User: The target is a DUF2528 domain-containing protein from Gammaproteobacteria: MSDSTATENAIKRYIVKDTWKDFEVTLEVDHSILTEERATMINEFWMDHDDRLDQENGNVVRAVIRLAGTSLINTFLDGGASFSDTSTGDYVSSSFHDEEGWGGTIAGSAYGWCGIRVIAADVEQPSFDDVALVEVAL

The starting minibinder has 73 residues: QSIIDRMNARELARFFHNNNHLQPIAAMGVILRRLEELGVSVEEFRRLLAEEFGERAGEKFMKAVEHYRKRLQ

Co-folded model of the target and the binder:
Amino acid sequence: MSDSTATENAIKRYIVKDTWKDFEVTLEVDHSILTEERATMINEFWMDHDDRLDQENGNVVRAVIRLAGTSLINTFLDGGASFSDTSTGDYVSSSFHDEEGWGGTIAGSAYGWCGIRVIAADVEQPSFDDVALVEVAL
Amino acid sequence: QSIIDRMNARELARFFHNNNHLQPIAAMGVILRRLEELGVSVEEFRRLLAEEFGERAGEKFMKAVEHYRKRLQ
């Protein structure tokens, strides 16, 4: 229990939200796992690492959390995702951890090597009734 | 089968410009190999990107080349 208190203080939640659309994912991060060193390793696996770092004012941990949310939203755009239950979140987290560059799953850990867990997502694809046909002049 | 293997230099420039933010740095190996096959130097490709998409696009490519080469030691 006492060890849990120290670990709990390192755990924070984030929403990564598309600025133009109602797409969002909710992430939970264990900052005792996602250190600056690990975040640097993740960030430098991907192109444009300097640009991401600049956009987050030199905070590489924030850059990586934002990148994770970006990556998840792009993955979800193929089929949509809408969930907030633990079972779906743990499945999605495990799948995410196994993607190249995120360090893999760790037995008994919801956070994986990267320290990031997916709690919820709302990335809905439009349906036929969500769109309208408008004729425009030539 | 890489889509890159069928691209000419202009197609590759558009691909890089539109997709680099979602690519691992190791993908630079594939891009540089294709440029060699096409007979296009790194500097020529930088200029092509700059002409098509602006100076920042050329700069991003050169940063990616530098980053990739550092990982190779």

Where do they meet?

Model: All structures and outcomes here are model predictions, not experimental measurements. The site centres on a target loop of Trp46, Met47 and Asp48. Helices on either side supply Glu44, Phe45, His49, Asp50, Asp51, Arg52 and Gln55, with Leu67, Thr70, Ser71 and Asn74 nearby.

The binder meets this hydrophobic and acidic surface with a loop and its neighbouring helices. Its Gln23 and Ile25 form backbone-to-backbone hydrogen bonds with target Met47 and Phe45, while its Arg56 and Lys60 form salt bridges with target Asp51 and Asp48. Each mutant changes the binder and is compared with the working design, the best one so far.

User: Met28 rests against target Met47, and Arg71 hydrogen-bonds to the backbone of target Glu44. Does Met28Asn with Arg71Ala favour or disfavour binding?

Model: It is predicted to disfavour binding strongly, and no reliable bound arrangement emerges. Polar asparagine may be a poor neighbour for methionine, but the two changes cannot be judged separately.

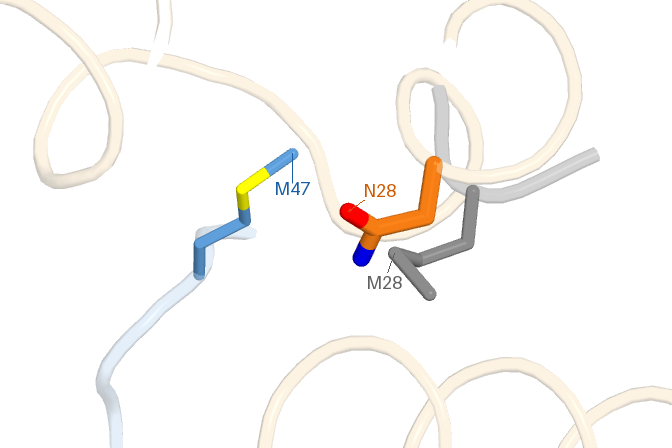
Met28Asn beside target Met47, with the old side chain in gray, the new one in orange and the target residue in blue. In every panel, a dashed line is a polar contact in that particular model; the description keeps to bonds found in a majority of the models.

User: Phe16 lies against target Met47, and Lys60 pairs with target Asp48. Is Phe16Arg with Lys60Ile better, worse or a tie?

Model: Far worse, by prediction, with the binder's placement uncertain. The mutant puts a charge beside a hydrophobic side chain and removes one beside an acid, and either could be costly.

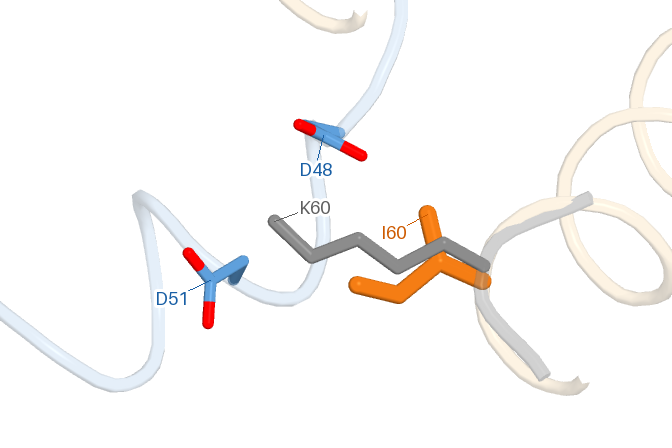
Lys60Ile near target Asp48 and Asp51, with the mutant laid onto the working design's pose.

User: His21 only brushes target Asp48 and Arg52. After His21Asn, how well does the binder bind?

Model: It is expected to bind about as well as before, so His21 stays. Asparagine grazes the same residues, plus target Met47 and Leu67. One lightly engaged polar side chain seems to stand in for another.

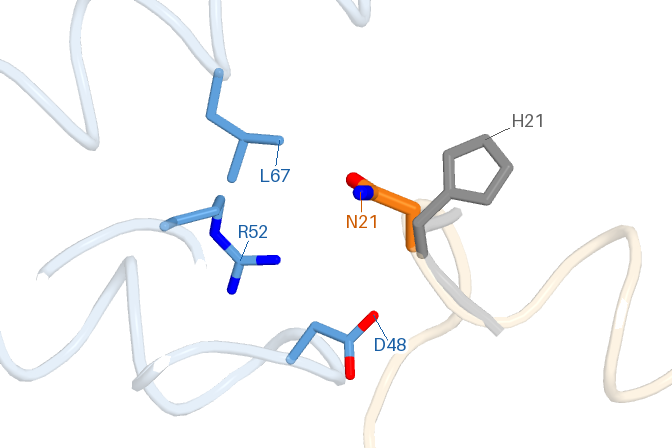
His21Asn with target Asp48, Arg52 and Leu67.

User: Besides their backbone bonds, Gln23 packs against target Met47 and Ile25 against target Phe45. Does Gln23Ala with Ile25Phe outperform the working design?

Model: No, it is predicted to underperform. Both backbone bonds survive, and binder Asn20 and His21 gain contacts around target Asp48. However, Phe25 loses the packing on target Phe45, and binder His67 lets go of target Glu44. The ring may fit poorly where isoleucine sat, though alanine could also contribute.

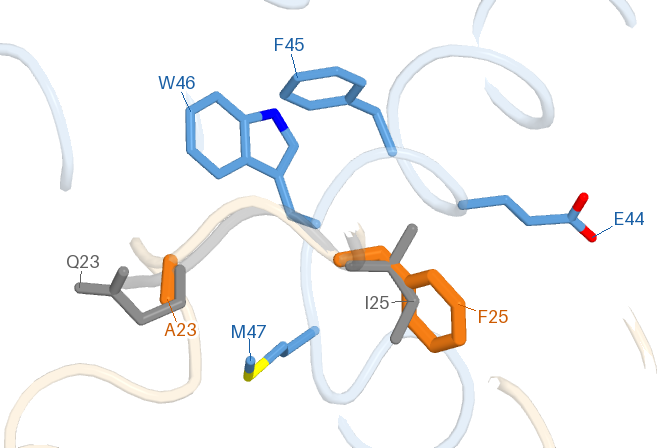
Ile25Phe and Gln23Ala with target Glu44, Phe45, Trp46 and Met47.

User: Pro24 nestles against target Phe45 and Trp46, next to Gln23 on target Met47. What does Gln23Val with Pro24Trp do for binding?

Model: It strongly disfavours binding in the model, leaving no trustworthy pose. Proline restrains the backbone and offers aromatic rings a compact surface, which bulky tryptophan may not reproduce. Valine's share is unknown.

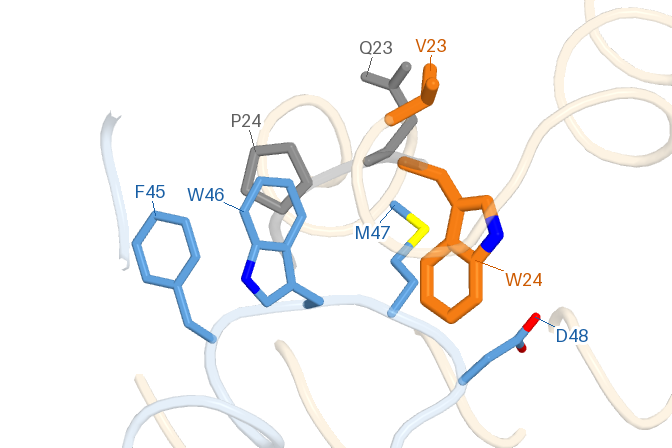
Gln23Val and Pro24Trp laid onto the working design's pose, near target Phe45, Trp46 and Met47.

User: How would you tag Pro24Ser with Ile25Leu, which replaces the proline on target Phe45 and Trp46 and the isoleucine on Phe45?

Model: Far worse in predicted binding, without a dependable complex. Serine is small but more polar and flexible than proline, while leucine shifts the side-chain branch outward. Either might unsettle the junction of loop and helix.

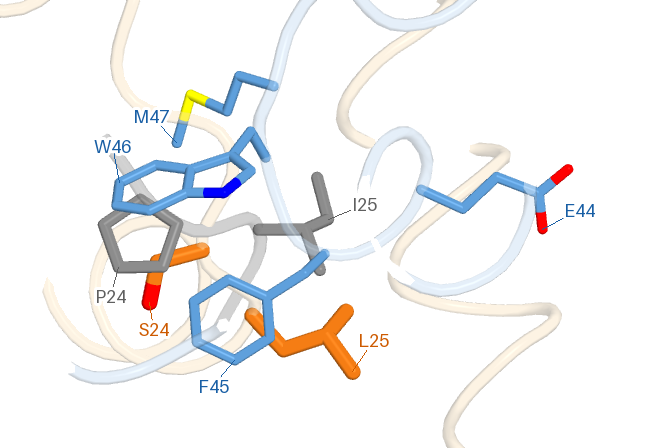
Ile25Leu and Pro24Ser laid onto the working design's pose, near target Glu44 through Met47.

User: Leu22 lightly touches target Trp46 and Asn74, and Ile25 holds target Phe45. How well does the binder bind after Leu22Ala with Ile25Leu?

Model: Much less well, the prediction says, and its position is unresolved. Keeping Pro24 is evidently not enough. Leu22 may matter more than its light contacts suggest, or position 25 may dislike leucine's shape.

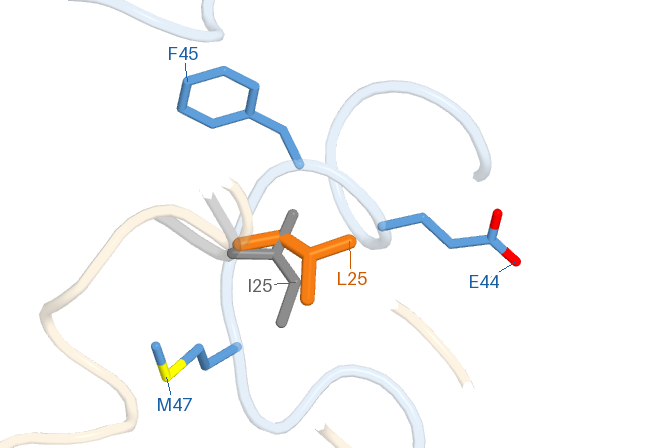
Ile25Leu with target Glu44, Phe45 and Met47.

User: Asn20 skims target Met47 and Asp48, while Pro24 meets target Phe45 and Trp46. Does Asn20Phe with Pro24Phe beat the working design?

Model: No, its computed binding falls far short, and no clear pose remains. Two large rings may crowd the loop, or losing proline may loosen it.

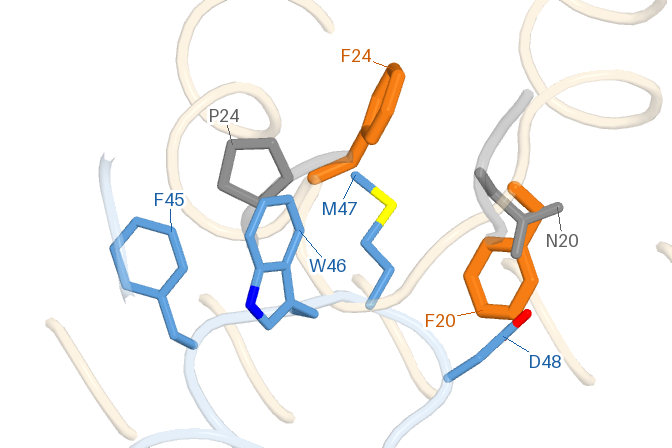
Pro24Phe and Asn20Phe laid onto the working design's pose, near target Phe45 through Asp48.

User: Asn20 sits at the edge of target Met47 and Asp48, and Gln23 lies on Met47. Does Asn20Val with Gln23Leu favour or disfavour binding?

Model: It is predicted to favour binding, and both changes enter the working design. Val20 packs against target Met47 and Asp48, and Leu23 keeps the backbone bond and packing with Met47. Binder His21 gains a backbone hydrogen bond with target Arg52, Leu22 settles onto target Ser71, and Lys60 onto target Asp48. Together, the nonpolar side chains probably enclose the methionine better and help seat the whole loop.

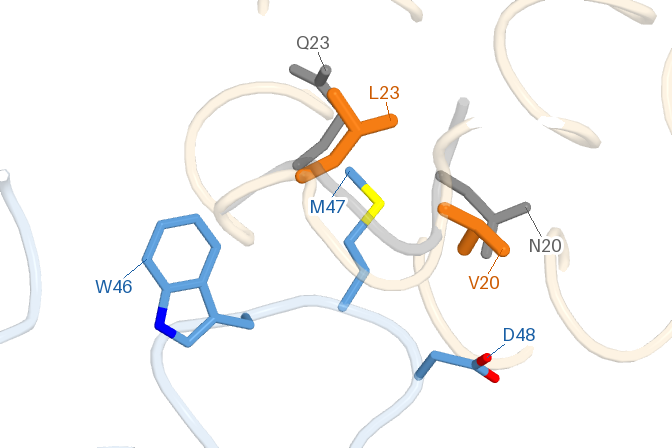
Gln23Leu and Asn20Val with target Trp46, Met47 and Asp48.

User: Leu22 now contacts target Thr70, Ser71 and Asn74, and Pro24 still meets target Phe45 and Trp46. Is Leu22Met with Pro24Met better, worse or a tie?

Model: Far worse, as modelled, with no convincing placement. Methionine is hydrophobic but flexible, which suggests that shape or rigidity matters at one or both positions.

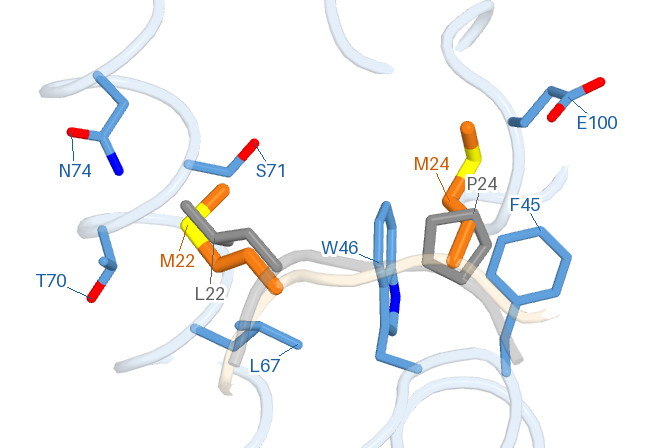
Leu22Met and Pro24Met with target residues including Phe45, Trp46, Thr70, Ser71 and Asn74.

User: Binder Arg71 bonds to the backbone of target Glu44. How is binding after Arg71Tyr?

Model: Predicted to be about the same, so the change is not kept. Tyrosine makes no lasting target contact, which suggests that arginine's hydrogen bond brings little net benefit.

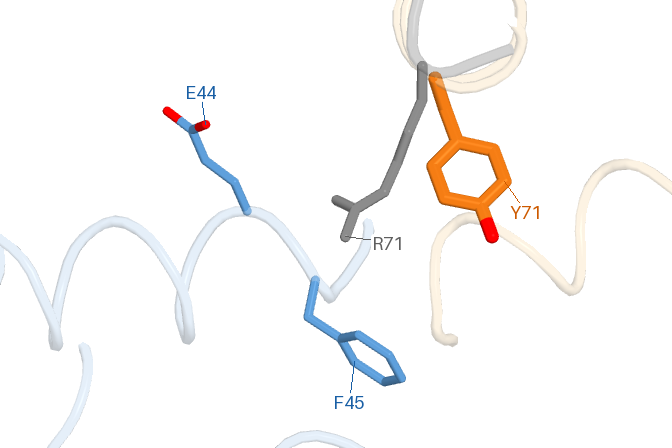
Arg71Tyr with target Glu44 and Phe45.

User: Leu22Ile with Arg71Met replaces the leucine on target Thr70, Ser71 and Asn74 and the arginine on target Glu44. Does it outperform the working design?

Model: No, it underperforms in the prediction. Ile22 only grazes target Trp46, Leu67, Thr70 and Asn74, and Met71 has no stable partner. Since the arginine can be lost without harm, weaker packing at 22 is the likelier cause, although this mutant does not isolate it.

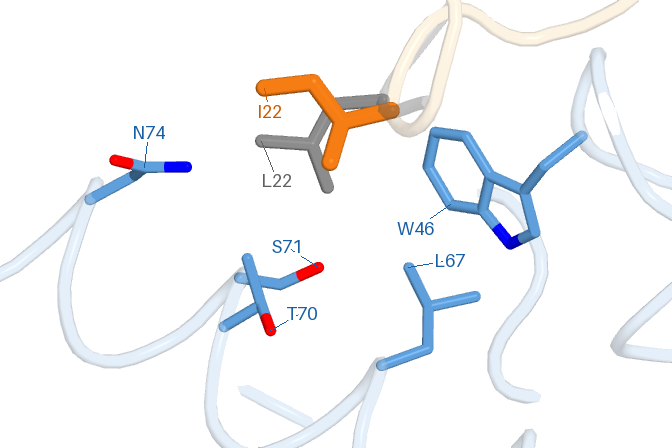
Leu22Ile with target Trp46, Leu67, Thr70, Ser71 and Asn74.

User: Leu22 covers that same target patch, and Ala64 touches target Met47. How does Leu22Ala with Ala64Pro affect binding?

Model: It heavily disfavours predicted binding, and the binder cannot be placed with confidence. Alanine lacks leucine's reach, and proline tends to break helices such as the one holding position 64. Both are plausible causes.

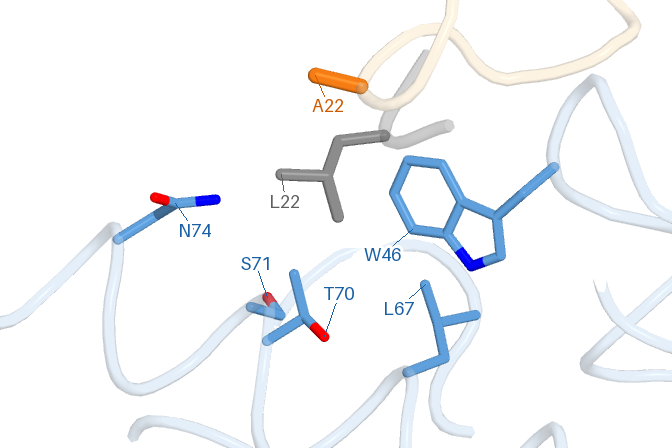
Leu22Ala with target Trp46, Leu67, Thr70, Ser71 and Asn74.

User: Pro24 leans on target Phe45 and Trp46, and Arg71 reaches target Glu44. Which tag fits Pro24Phe with Arg71Phe?

Model: Far worse in computed binding, with no settled pose. The similar tyrosine is tolerated at 71, so suspicion falls mainly on losing the proline.

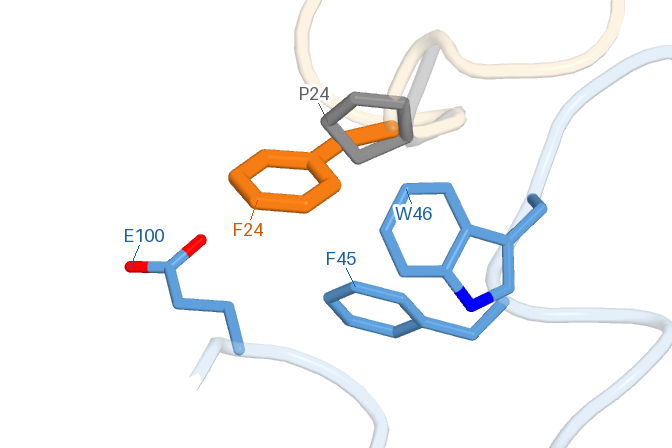
Pro24Phe with target Phe45, Trp46 and Glu100.

User: Arg71Val alone also replaces the side chain bonded to target Glu44. How well does this mutant bind?

Model: Better than before, by prediction, so Val71 joins the working design. It makes no persistent target contact, so the contacts explain neither the gain nor why valine does better than tyrosine.

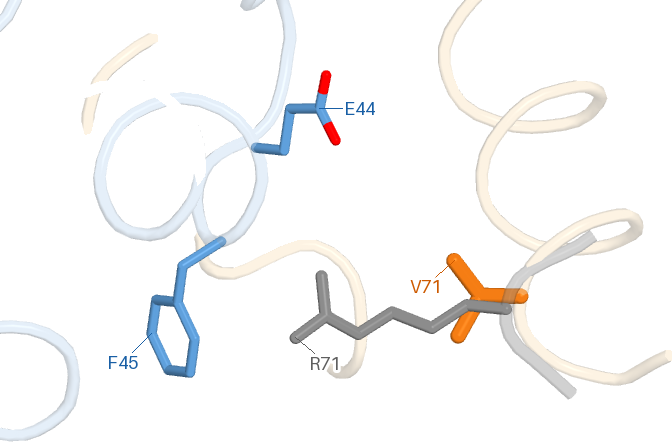
Arg71Val with target Glu44 and Phe45.

User: His21 now hydrogen-bonds to target Asp48 and Arg52 and packs against both and Asp51. Met28 rests on target Met47. Does His21Gln with Met28Ala outperform the working design?

Model: No, predicted performance is on par, and the working design stands. Gln21 hydrogen-bonds to target Asp48, Asp51 and Arg52. Ala28 scarcely reaches target Met47, but binder Ile25 gains packing there and on target Trp46. Gains and losses may cancel.

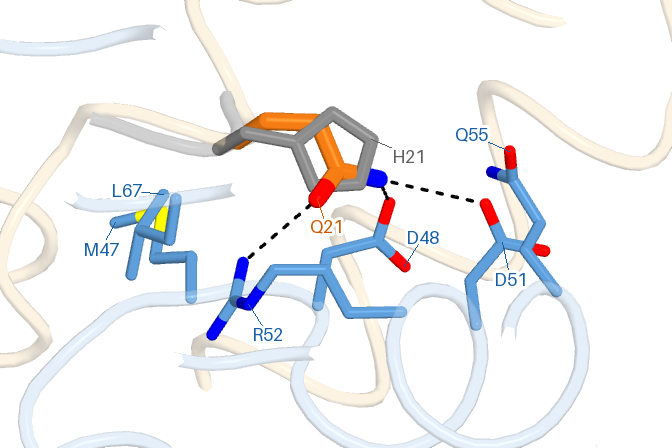
His21Gln with target residues including Asp48, Asp51 and Arg52.

User: His21 has those same partners, and binder Ala50 has no regular target contact. Does His21Gln with Ala50Val favour or disfavour binding?

Model: It is computed to disfavour binding. Gln21 again makes its hydrogen bonds and Val50 stays off the target, but Val20 loses packing on target Asp48 and Leu22 on target Ser71. Valine suits helices less well than alanine and might shift the fold, though glutamine could share the blame.

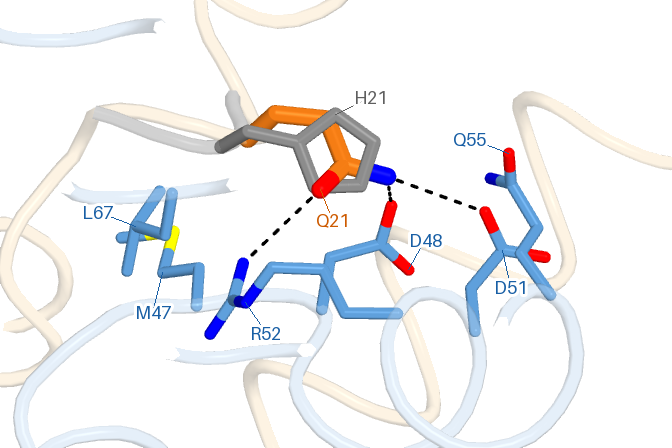
His21Gln with target Met47, Asp48, Asp51, Arg52, Gln55 and Leu67.

User: Ile25 has its backbone bond with target Phe45, and Met28 contacts target Met47. Is Ile25Val with Met28Ala better, worse or a tie?

Model: Better, according to the prediction, and both changes are kept. Val25 retains the backbone bond, Ala28 only brushes target Met47, and binder His21 loses its hydrogen bond to target Asp48. These contacts do not account for the gain. Perhaps smaller side chains let this helix sit more comfortably.

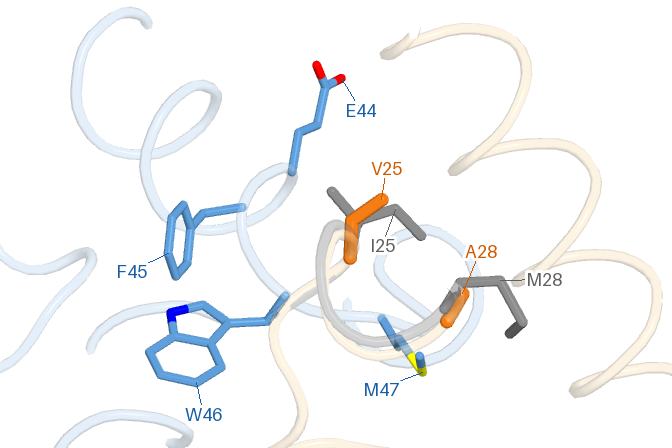
Ile25Val and Met28Ala with target Glu44, Phe45, Trp46 and Met47.

User: With Val25 bonded to target Phe45 and Ala28 just reaching target Met47, how is binding after Val25Ile with Ala28Leu?

Model: It is expected to be much weaker. Ile25 packs against target Phe45, Leu28 meets target Met47, and His21 gains a backbone bond with target Arg52. Yet Val20 loses packing on target Asp48, and His21 on target Asp48 and Asp51. Added bulk on the helix may lever the loop out of its preferred seat.

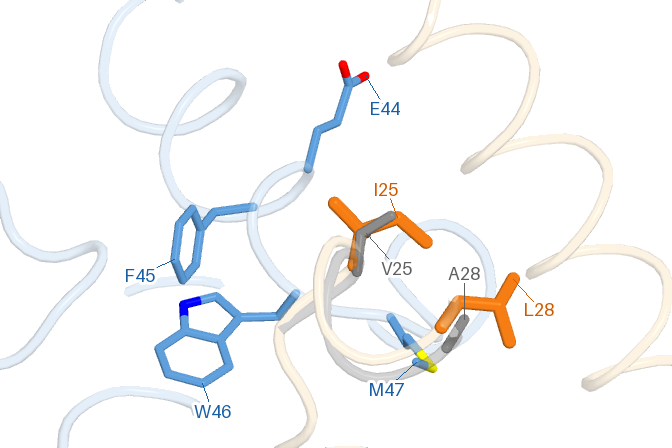
Val25Ile and Ala28Leu with target Glu44, Phe45, Trp46 and Met47.

User: Which design is best overall?

Model: The one carrying Asn20Val, Gln23Leu, Ile25Val, Met28Ala and Arg71Val. Its predicted binding is far better than the starting design's, and its interface is modelled with confidence.

Its sequence is: QSIIDRMNARELARFFHNNVHLLPVAAAGVILRRLEELGVSVEEFRRLLAEEFGERAGEKFMKAVEHYRKVLQ

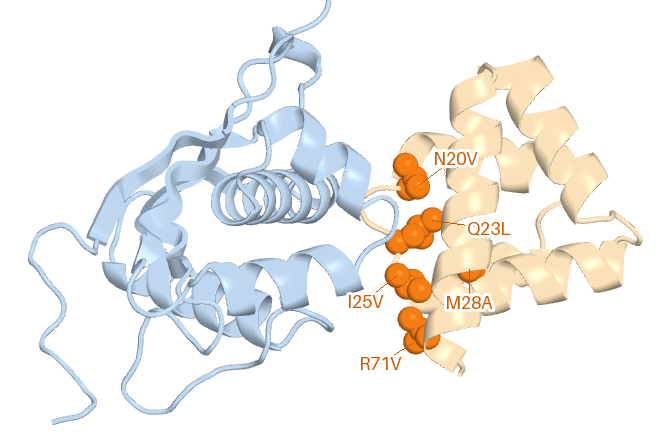
The final complex, with the target in pale blue, the binder in pale orange and side chains that differ from the start as orange spheres.

User: What does this target want from a binder?

Model: The predictions favour a nonpolar surround for target Met47, built from binder Phe16, Val20, Leu23 and Ala64, with backbone bonds from positions 23 and 25 to target Met47 and Phe45. They favour Pro24 against target Phe45 and Trp46, and Leu22 against target Thr70, Ser71 and Asn74. Every mutant replacing either loses ground, though each also carries another change.

At the charged rim, the favoured design has a polar residue at 21, with histidine bonding to target Arg52. Positive side chains meet the target's acids: Arg56 pairs with Asp51, Lys60 with Asp48 and Asp51, and Lys63 with Asp50.

The predictions also prefer the compact pair Val25 and Ala28, and valine over arginine at binder position 71, for no visible reason. On the evidence of paired changes, they argue against large rings in the loop, extra bulk at 25 and 28, proline in the helix at 64, and charging position 16 while making 60 nonpolar. An added contact is no sure gain, especially when the binder's loop gives up packing in exchange.